# Mutations in a nanobody designed against CheB

The target was the chemotaxis protein CheB from Hyphomicrobiales.

Target sequence (possibly a single domain): MSGFAIVVIGASLGGVHALQELAAGLNPRTPAAFFVVQHIGRHPSVLPAILNRCCALPVMHACNGQTFRAGHIYVAPPDHHLLLKQHEICLSRGPRENFARPAIDPLFRSAACGYGPKVIGVLLTGRLSDGAAGLHEIRERGGLAIVQHPVEARR

Starting nanobody, numbered sequentially along the chain: QVQLQESGGGLVQAGGSLTLSCAVSGLTDFVSAVGWFRQAPGKEREFVAAILQNSGSTYYTDSVKGRFTISRDNAKNTVFLQMNSLKPEDTAVYYCAAGLLPILSTLGSGGAYNYWGQGTQVTVSS

Here is the predicted structure of the unmutated complex.
Amino acid sequence: MSGFAIVVIGASLGGVHALQELAAGLNPRTPAAFFVVQHIGRHPSVLPAILNRCCALPVMHACNGQTFRAGHIYVAPPDHHLLLKQHEICLSRGPRENFARPAIDPLFRSAACGYGPKVIGVLLTGRLSDGAAGLHEIRERGGLAIVQHPVEARR
Amino acid sequence: QVQLQESGGGLVQAGGSLTLSCAVSGLTDFVSAVGWFRQAPGKEREFVAAILQNSGSTYYTDSVKGRFTISRDNAKNTVFLQMNSLKPEDTAVYYCAAGLLPILSTLGSGGAYNYWGQGTQVTVSS
Repeated sequence: MSGFAIVVIGASLGGVHALQELAAGLNPRTPAAFFVVQHIGRHPSVLPAILNRCCALPVMHACNGQTFRAGHIYVAPPDHHLLLKQHEICLSRGPRENFARPAIDPLFRSAACGYGPKVIGVLLTGRLSDGAAGLHEIRERGGLAIVQHPVEARR
Repeated sequence: QVQLQESGGGLVQAGGSLTLSCAVSGLTDFVSAVGWFRQAPGKEREFVAAILQNSGSTYYTDSVKGRFTISRDNAKNTVFLQMNSLKPEDTAVYYCAAGLLPILSTLGSGGAYNYWGQGTQVTVSS
């Protein structure tokens, strides 16, 4: 098992500002690897470029088969589910879940299955149904589940 | 796991001062924010103040600005709430809370905080 926490973060397509706030507040010394799913569908994504401007940690689109490391933020690319297997990233074009690909539940579920108590799941933007089942699975396997409702959903 | 222990509550006359302390232990490297909330009898818990552990930036609800100061020690293991010019309406149970990955726009919401202390009573007599 890794010597660091596995942080998995889910956000809606409109959640860029919330992701920026979270990324800007990250402690670069936190012993964790971070994985982000935003509901981007097939649209081109510039999320890593946006986050790199305000974050002390490097942010990149995840690559299939990539070994992940603490202190890095990996973003699901368009039209692929982001999954965690043992110590590697797995990208999948399997069926949409919750009408999305990437979807939040596949990331959260794969993290919970592989890393149990080391997982911290964060669901941003409050009316999403995608991610709820995955957060439950994270909690059931000893991880921590966090739900935050950013103000931007009102504006 | 993160554990929080409040201390420093008590009875004080209006116009007086009191300092609350919050000892933070456990997996403290994961704590991004420490906040203070309060709950008066029959009312909902409300935000008072927060400090970001990384930057030291501070945030306050309007009713305490200029009267309360949140701070931390050098080791970031103890967070303080200095309460000056206390009013009877400040009477409440004060809770310390820790957020692992709070968003700045949600620092005033209890949902952004994952661990809570048991609370310490502050009573301000007129």

All structures and outcomes below were predicted by computation, and none was measured in an experiment.

## Step 1: I103N + Y115L

In the starting design, the first baseline, CDR3 residue I103 lay against target E21, L22, L124 and Q148, and its backbone hydrogen-bonded to Q148. Y115, also in CDR3, only grazed target L144. Predicted binding was weaker with the two mutations, and they were dropped. The variant could not be placed reliably on the target. A short, polar asparagine may have suited the leucine-lined site poorly, although Y115L could also have contributed.

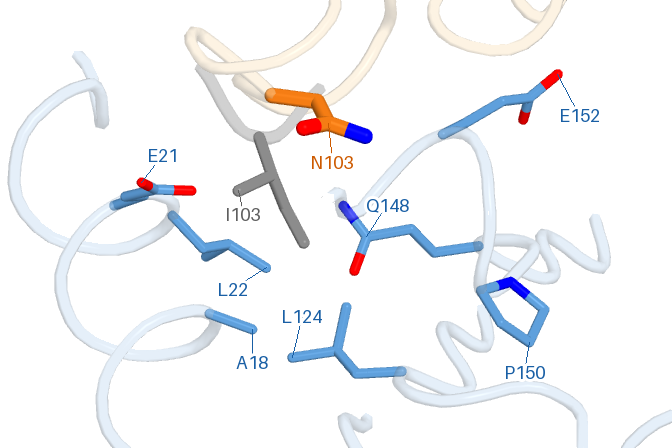
I103N, with the old side chain in gray, the new one in orange and target residues, including E21, L22, L124 and Q148, in blue. These views use one predicted model apiece and draw its polar contacts as dashes; only those that persist from model to model count as bonds in the text.

## Step 2: I103R

The same isoleucine, seated between the target helix carrying E21 and L22 and the strands carrying L124 and Q148, was changed to arginine. This variant was predicted to bind far better and became the baseline. R103 kept the packing with target E21, L22 and L124, reached A18, and exchanged the Q148 contacts for a hydrogen bond to the H149 backbone. Its long aliphatic stem probably stood in for isoleucine while its tip found a polar partner.

Changes elsewhere may have shared in the effect. Binder V31 and S32 gained hydrogen bonds to target N27, and binder L104 met target A24 but lost its backbone bond to E21. Binder T106 and N114 let go of target Q148 and I146, respectively.

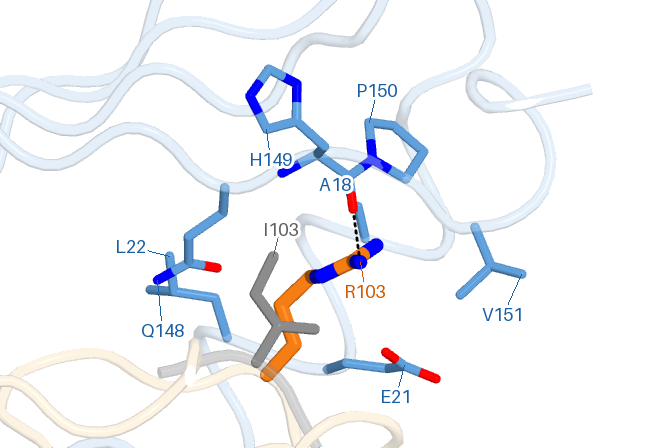
I103R among target A18, E21, L22, Q148 and H149.

## Step 3: F30S + S32R

In CDR1, F30 rested on target A5, T30, P31 and I120, while S32 hydrogen-bonded to the backbone of target G25 and N27. The pair was predicted to weaken binding greatly and was not kept. No dependable binding geometry emerged. Removing a ring from a largely nonpolar patch and crowding the target backbone with arginine were both plausible causes, which this step could not separate.

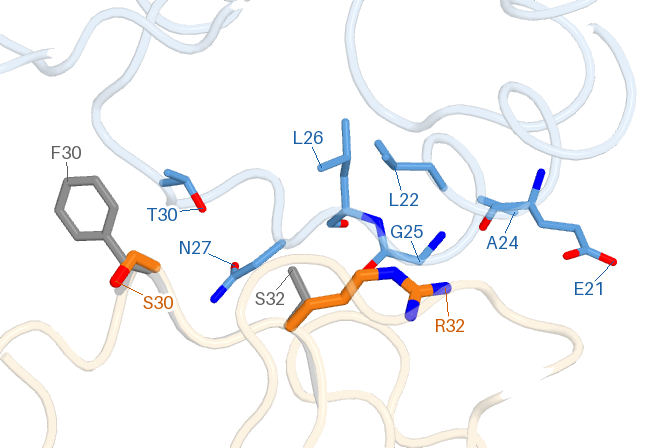
F30S + S32R laid onto the baseline pose, near target G25, L26, N27 and T30.

## Step 4: D29N + N54M

CDR1 residue D29 formed a salt bridge with target R29, lay against it, and made backbone hydrogen bonds to target N27 and T30. In CDR2, N54 bonded to the backbone of target A24 and L26 and also leaned on L26. The double mutant was predicted to bind much worse, so the baseline stood. Its position on the target was uncertain. D29N removed the charge needed for the salt bridge and N54M removed a hydrogen-bonding amide, so either or both may have been responsible.

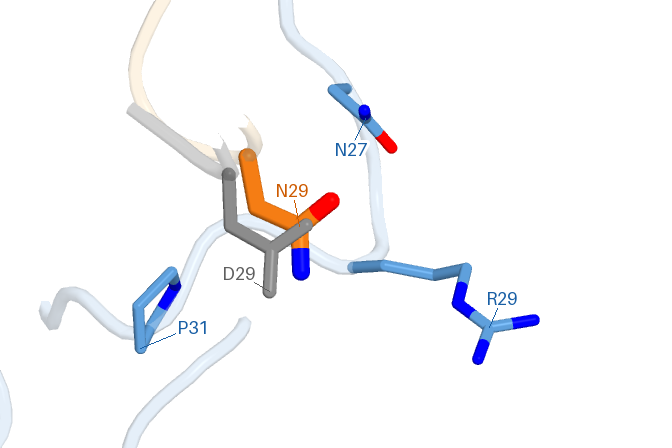
D29N beside target N27, R29 and P31.

## Step 5: S32Y

Binder S32, whose hydroxyl bonded to the backbone of target G25 and N27, was replaced with tyrosine. Predicted binding was far weaker, and the mutation was discarded. The modelled complex was too uncertain to assign contacts. Tyrosine also has a hydroxyl, but carries it at the end of a large ring that probably could not fit so close to the target's main chain.

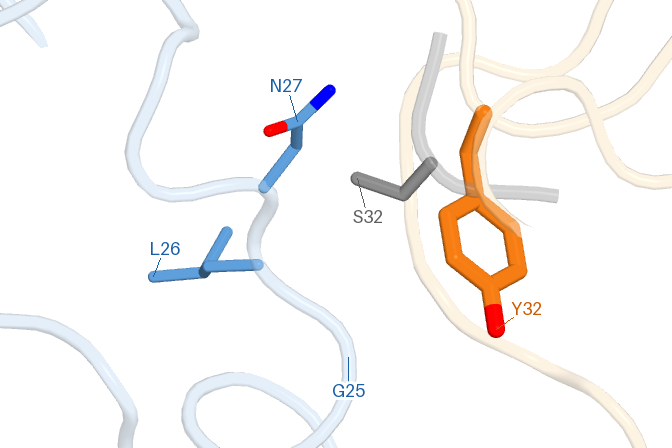
S32Y next to target G25, L26 and N27.

## Step 6: L101F

CDR3 residue L101 touched target L22 and V122 and made a backbone hydrogen bond to target Q148. Phenylalanine here was predicted to strengthen binding, and it joined I103R in the baseline. F101 retained those contacts and added target V7, L26, F34 and I120, while binder N54 settled against target G25. The larger ring appeared to fill a hydrophobic pocket between helix and sheet that leucine had only partly occupied.

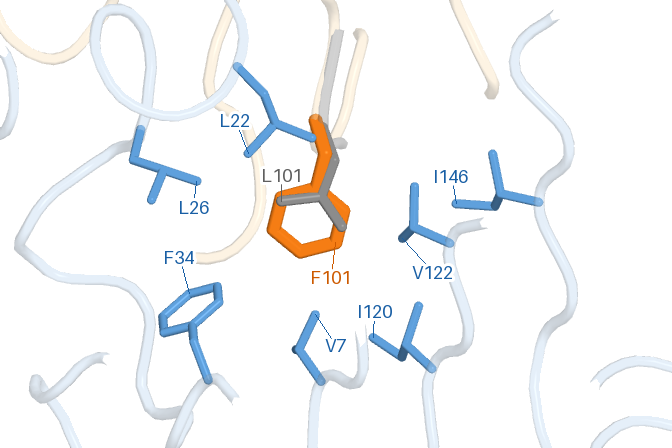
L101F with target V7, L22, L26, F34, I120 and V122.

## Step 7: L100I + R103G

Within CDR3, L100 made only glancing contact with target L144 and I146, whereas R103 lay along target A18 and E21 and bonded to the H149 backbone. Together the mutations were predicted to be very harmful, and neither was retained. No trustworthy pose was obtained. Glycine removed an interface side chain and probably loosened the loop, but a contribution from the differently branched isoleucine could not be excluded.

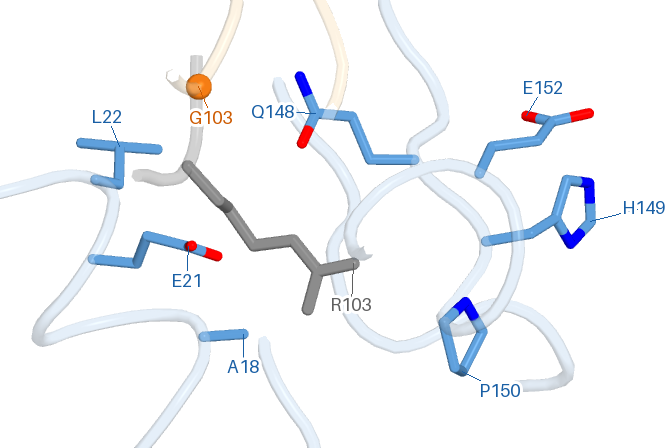
R103G with target A18, E21, L22, Q148 and H149.

## Step 8: D29W

Tryptophan replaced binder D29, the salt-bridge partner of target R29, whose backbone also bonded to target N27 and T30. The variant was predicted to bind far worse and was set aside. W29 rested on target P31 in place of those interactions. Binder V31 and S32 lost their bonds to target N27, and binder F101 lost target V7, although it and L100 picked up target I146. A bulky, uncharged ring seemed a poor exchange for the polar network around CDR1.

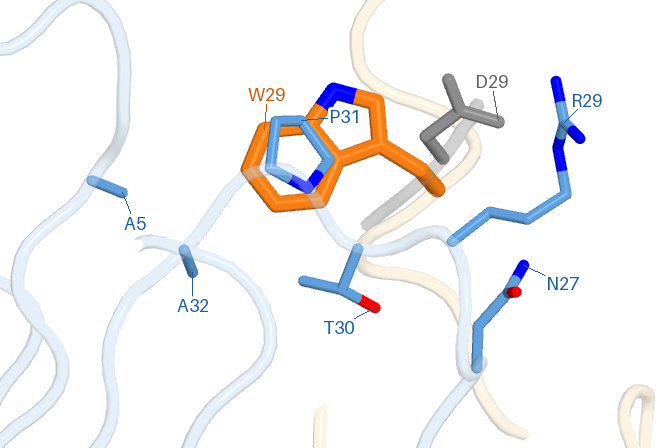
D29W near target N27, R29, T30 and P31.

## Step 9: L104Y

CDR3 residue L104 sat on the target helix at E21 and A24. With tyrosine in its place, predicted binding was much weaker, and leucine stayed. Y104 merely brushed target E21, and binder F101 lost target F34 while gaining I146. The longer, flat side chain probably could not settle on the helix as leucine had, and may have disturbed the neighboring pocket.

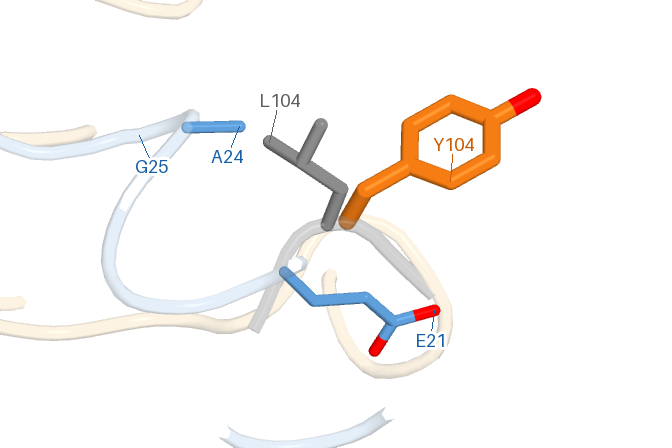
L104Y alongside target E21, A24 and G25.

## Step 10: F30G

Binder F30, which covered target A5, T30, P31 and I120, was changed to glycine. This was predicted to weaken binding severely, and the baseline was unchanged. The nanobody had no well-defined placement. Unlike step 3, this step isolated position 30, suggesting that its side chain anchored CDR1, although glycine's flexibility may have added to the cost.

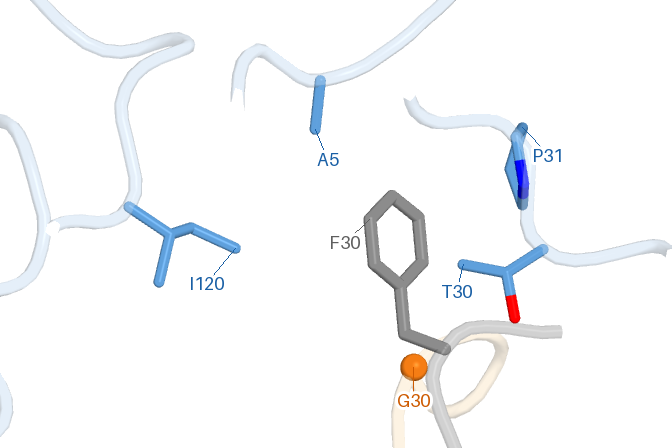
F30G with target A5, T30, P31 and I120.

## Step 11: Y115W

Binder Y115, in marginal contact with target L144, was exchanged for tryptophan. The mutation was predicted to be strongly harmful and was rejected. W115 had no consistent contact with the target. Binder D29 lost its main-chain bond with the target T30 backbone, binder N54 lost its contacts with target A24 and G25, and binder F101 gained target I146. The local contacts did not explain so large an effect; the tyrosine may have supported the shape of CDR3.

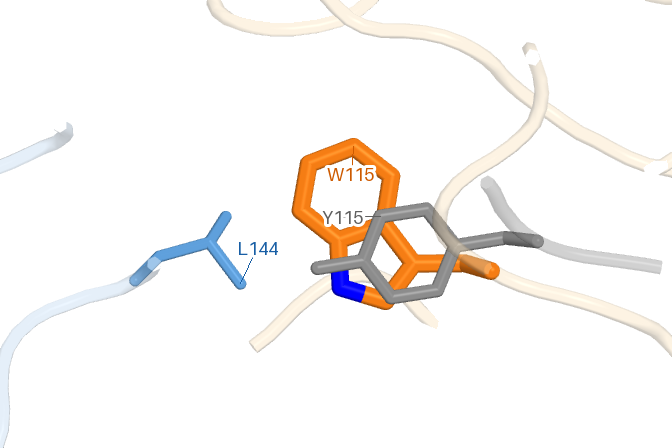
Y115W and target L144.

## Step 12: P102W

CDR3 residue P102 only skimmed target E21, L22 and Q148. The tryptophan variant was predicted to bind much worse, so proline was kept. W102 touched the same residues just as lightly. Its CDR3 neighbors gained packing with target I146 and L22, but in CDR1, D29 lost its packing with target R29 and a backbone bond with T30, and V31 lost its bond to target N27. Proline's rigidity may have held CDR3 in a shape that let both loops engage at once.

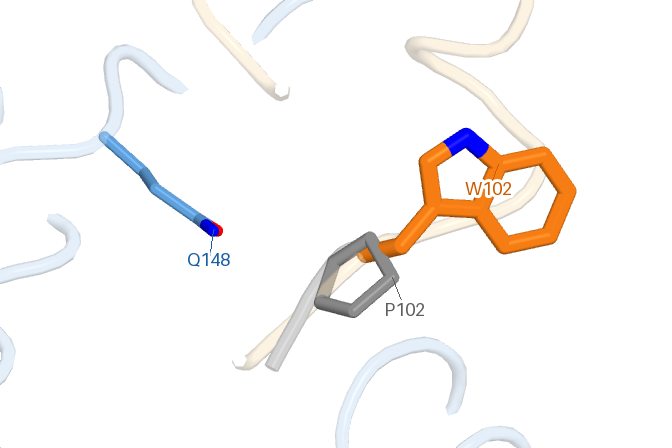
P102W and target Q148.

## Step 13: S32L

Leucine was substituted for binder S32, which in this baseline hydrogen-bonded to the target N27 backbone. Predicted binding weakened sharply, and the mutation was not carried forward. L32 lay against target L26 but could not supply the hydrogen bond. Binder D29 gained target P31 while losing its bond to N27 and both its packing and salt bridge with R29. As with tyrosine and possibly arginine, a larger side chain here probably displaced CDR1.

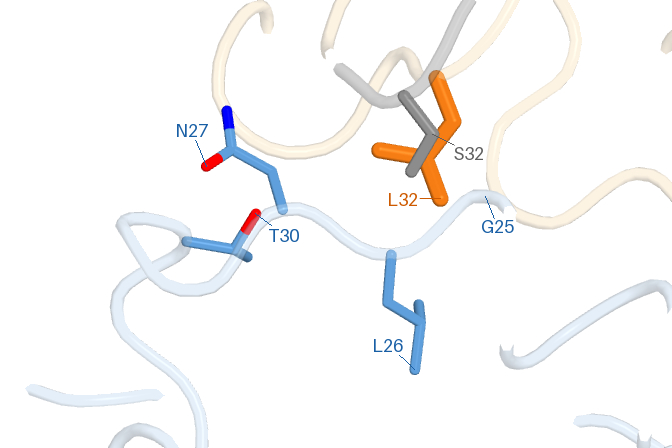
S32L beside target G25, L26, N27 and T30.

## Step 14: Q53K

CDR2 residue Q53 had only a faint contact with target N27. Lysine was predicted to be very harmful, and glutamine remained. K53 was similarly peripheral, yet binder D29 lost its salt bridge and packing with target R29 and a backbone bond with T30, while binder F101 gained target I146. The added positive charge may have perturbed the salt bridge, but the lysine's own contacts offered no clear explanation.

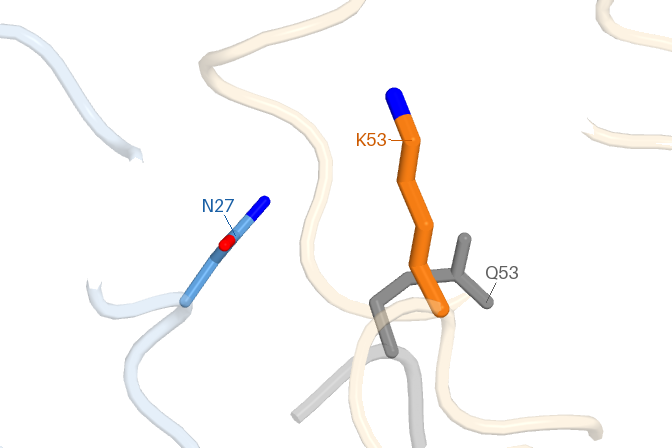
Q53K and target N27.

## Step 15: F30M

Methionine replaced binder F30 on the patch formed by target A5, T30, P31 and I120. The variant was predicted to bind worse and was not adopted, though the penalty was smaller than for glycine. M30 held target A5, T30 and P31 and reached A32, but lost I120. Elsewhere the binder gained packing with target P31, I146 and L22, while D29 lost a backbone bond with target T30 and L104 lost its packing with target E21. A flexible hydrophobic chain thus seemed only a partial substitute for the ring.

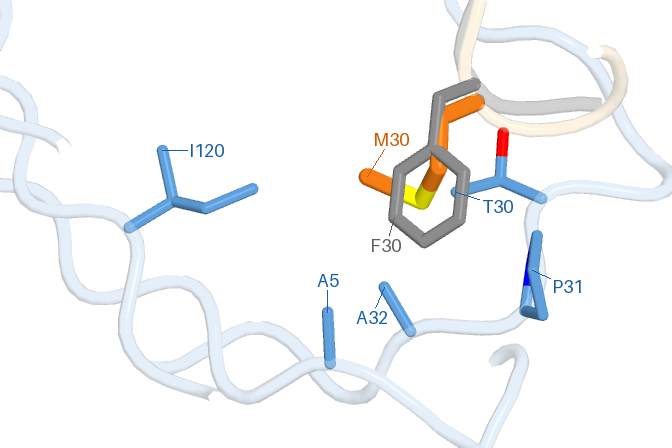
F30M with target A5, T30, P31, A32 and I120.

## Step 16: R103L + S109R

In CDR3, R103 contacted target A18 and E21 and bonded to the H149 backbone, while S109 had no lasting contact with the target. Predicted binding was stronger with this pair, and both mutations entered the baseline. L103 gave up the hydrogen bond but fitted against target A18, E21, L22, L124, Q148 and P150, whereas R109 just reached target H149 and V151. Binder L100 gained packing with target I146, and the backbones of binder L104 and S105 bonded to target E21. Broader nonpolar packing by leucine was a plausible explanation, but neither mutation was tested alone.

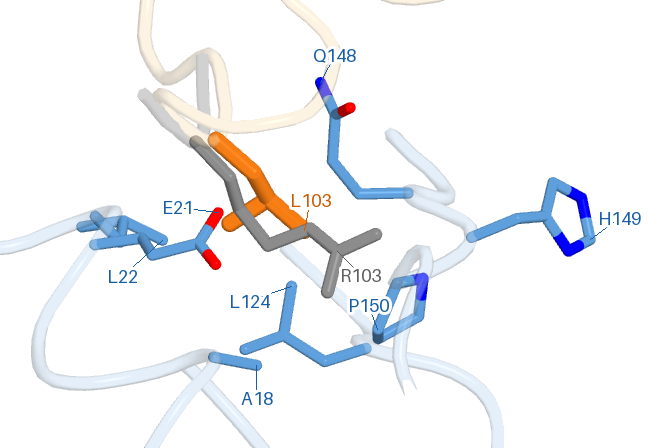
R103L among target A18, E21, L22, L124, Q148 and P150.

## The design with L101F + I103L + S109R

The best design carried these three changes from the starting nanobody and was predicted to bind far better than it.

Final sequence: QVQLQESGGGLVQAGGSLTLSCAVSGLTDFVSAVGWFRQAPGKEREFVAAILQNSGSTYYTDSVKGRFTISRDNAKNTVFLQMNSLKPEDTAVYYCAAGLFPLLSTLGRGGAYNYWGQGTQVTVSS

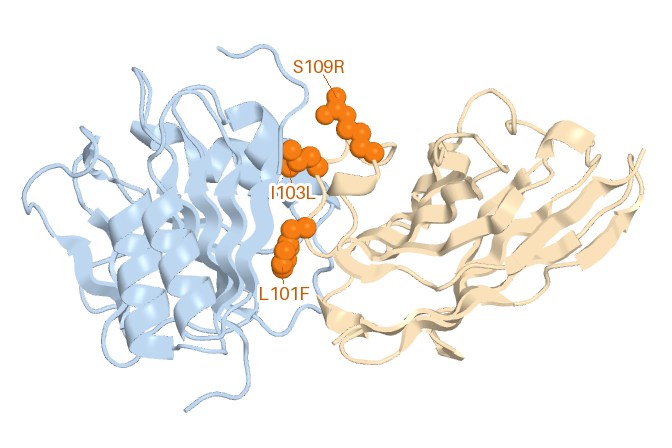
The final complex, with the target in pale blue, the binder in pale orange and the side chains changed by L101F + I103L + S109R as orange spheres.

## What the predictions favored

The predictions favored a hydrophobic CDR3 lodged between the target's helix and sheet. At binder position 101, phenylalanine was preferred to leucine in the pocket lined by target V7, L22, L26, F34, I120 and V122. Position 103 appeared to need enough aliphatic reach to meet target A18 and E21: arginine improved on isoleucine, and leucine did better still when accompanied by S109R. Leucine suited position 104, where it and binder S105 engaged target E21.

In CDR1, the preference was for an aromatic anchor amid polar contacts. This meant phenylalanine at 30 for the patch around target P31 and I120, aspartate at 29 beside target R29, and a small hydrogen-bonding serine at 32 against the target N27 backbone. N54 in CDR2 added bonds to the target backbone, although it was never varied alone.

The predictions argued against bulky replacements at binder positions 29, 32 and 104, and against removing the ring at 30. Asparagine and glycine at 103 also fared poorly, each as part of a pair. Light contact did not make a position free to change: P102W, Y115W and Q53K were each predicted to weaken binding greatly, and each came with lost hydrogen bonding between CDR1 and the target.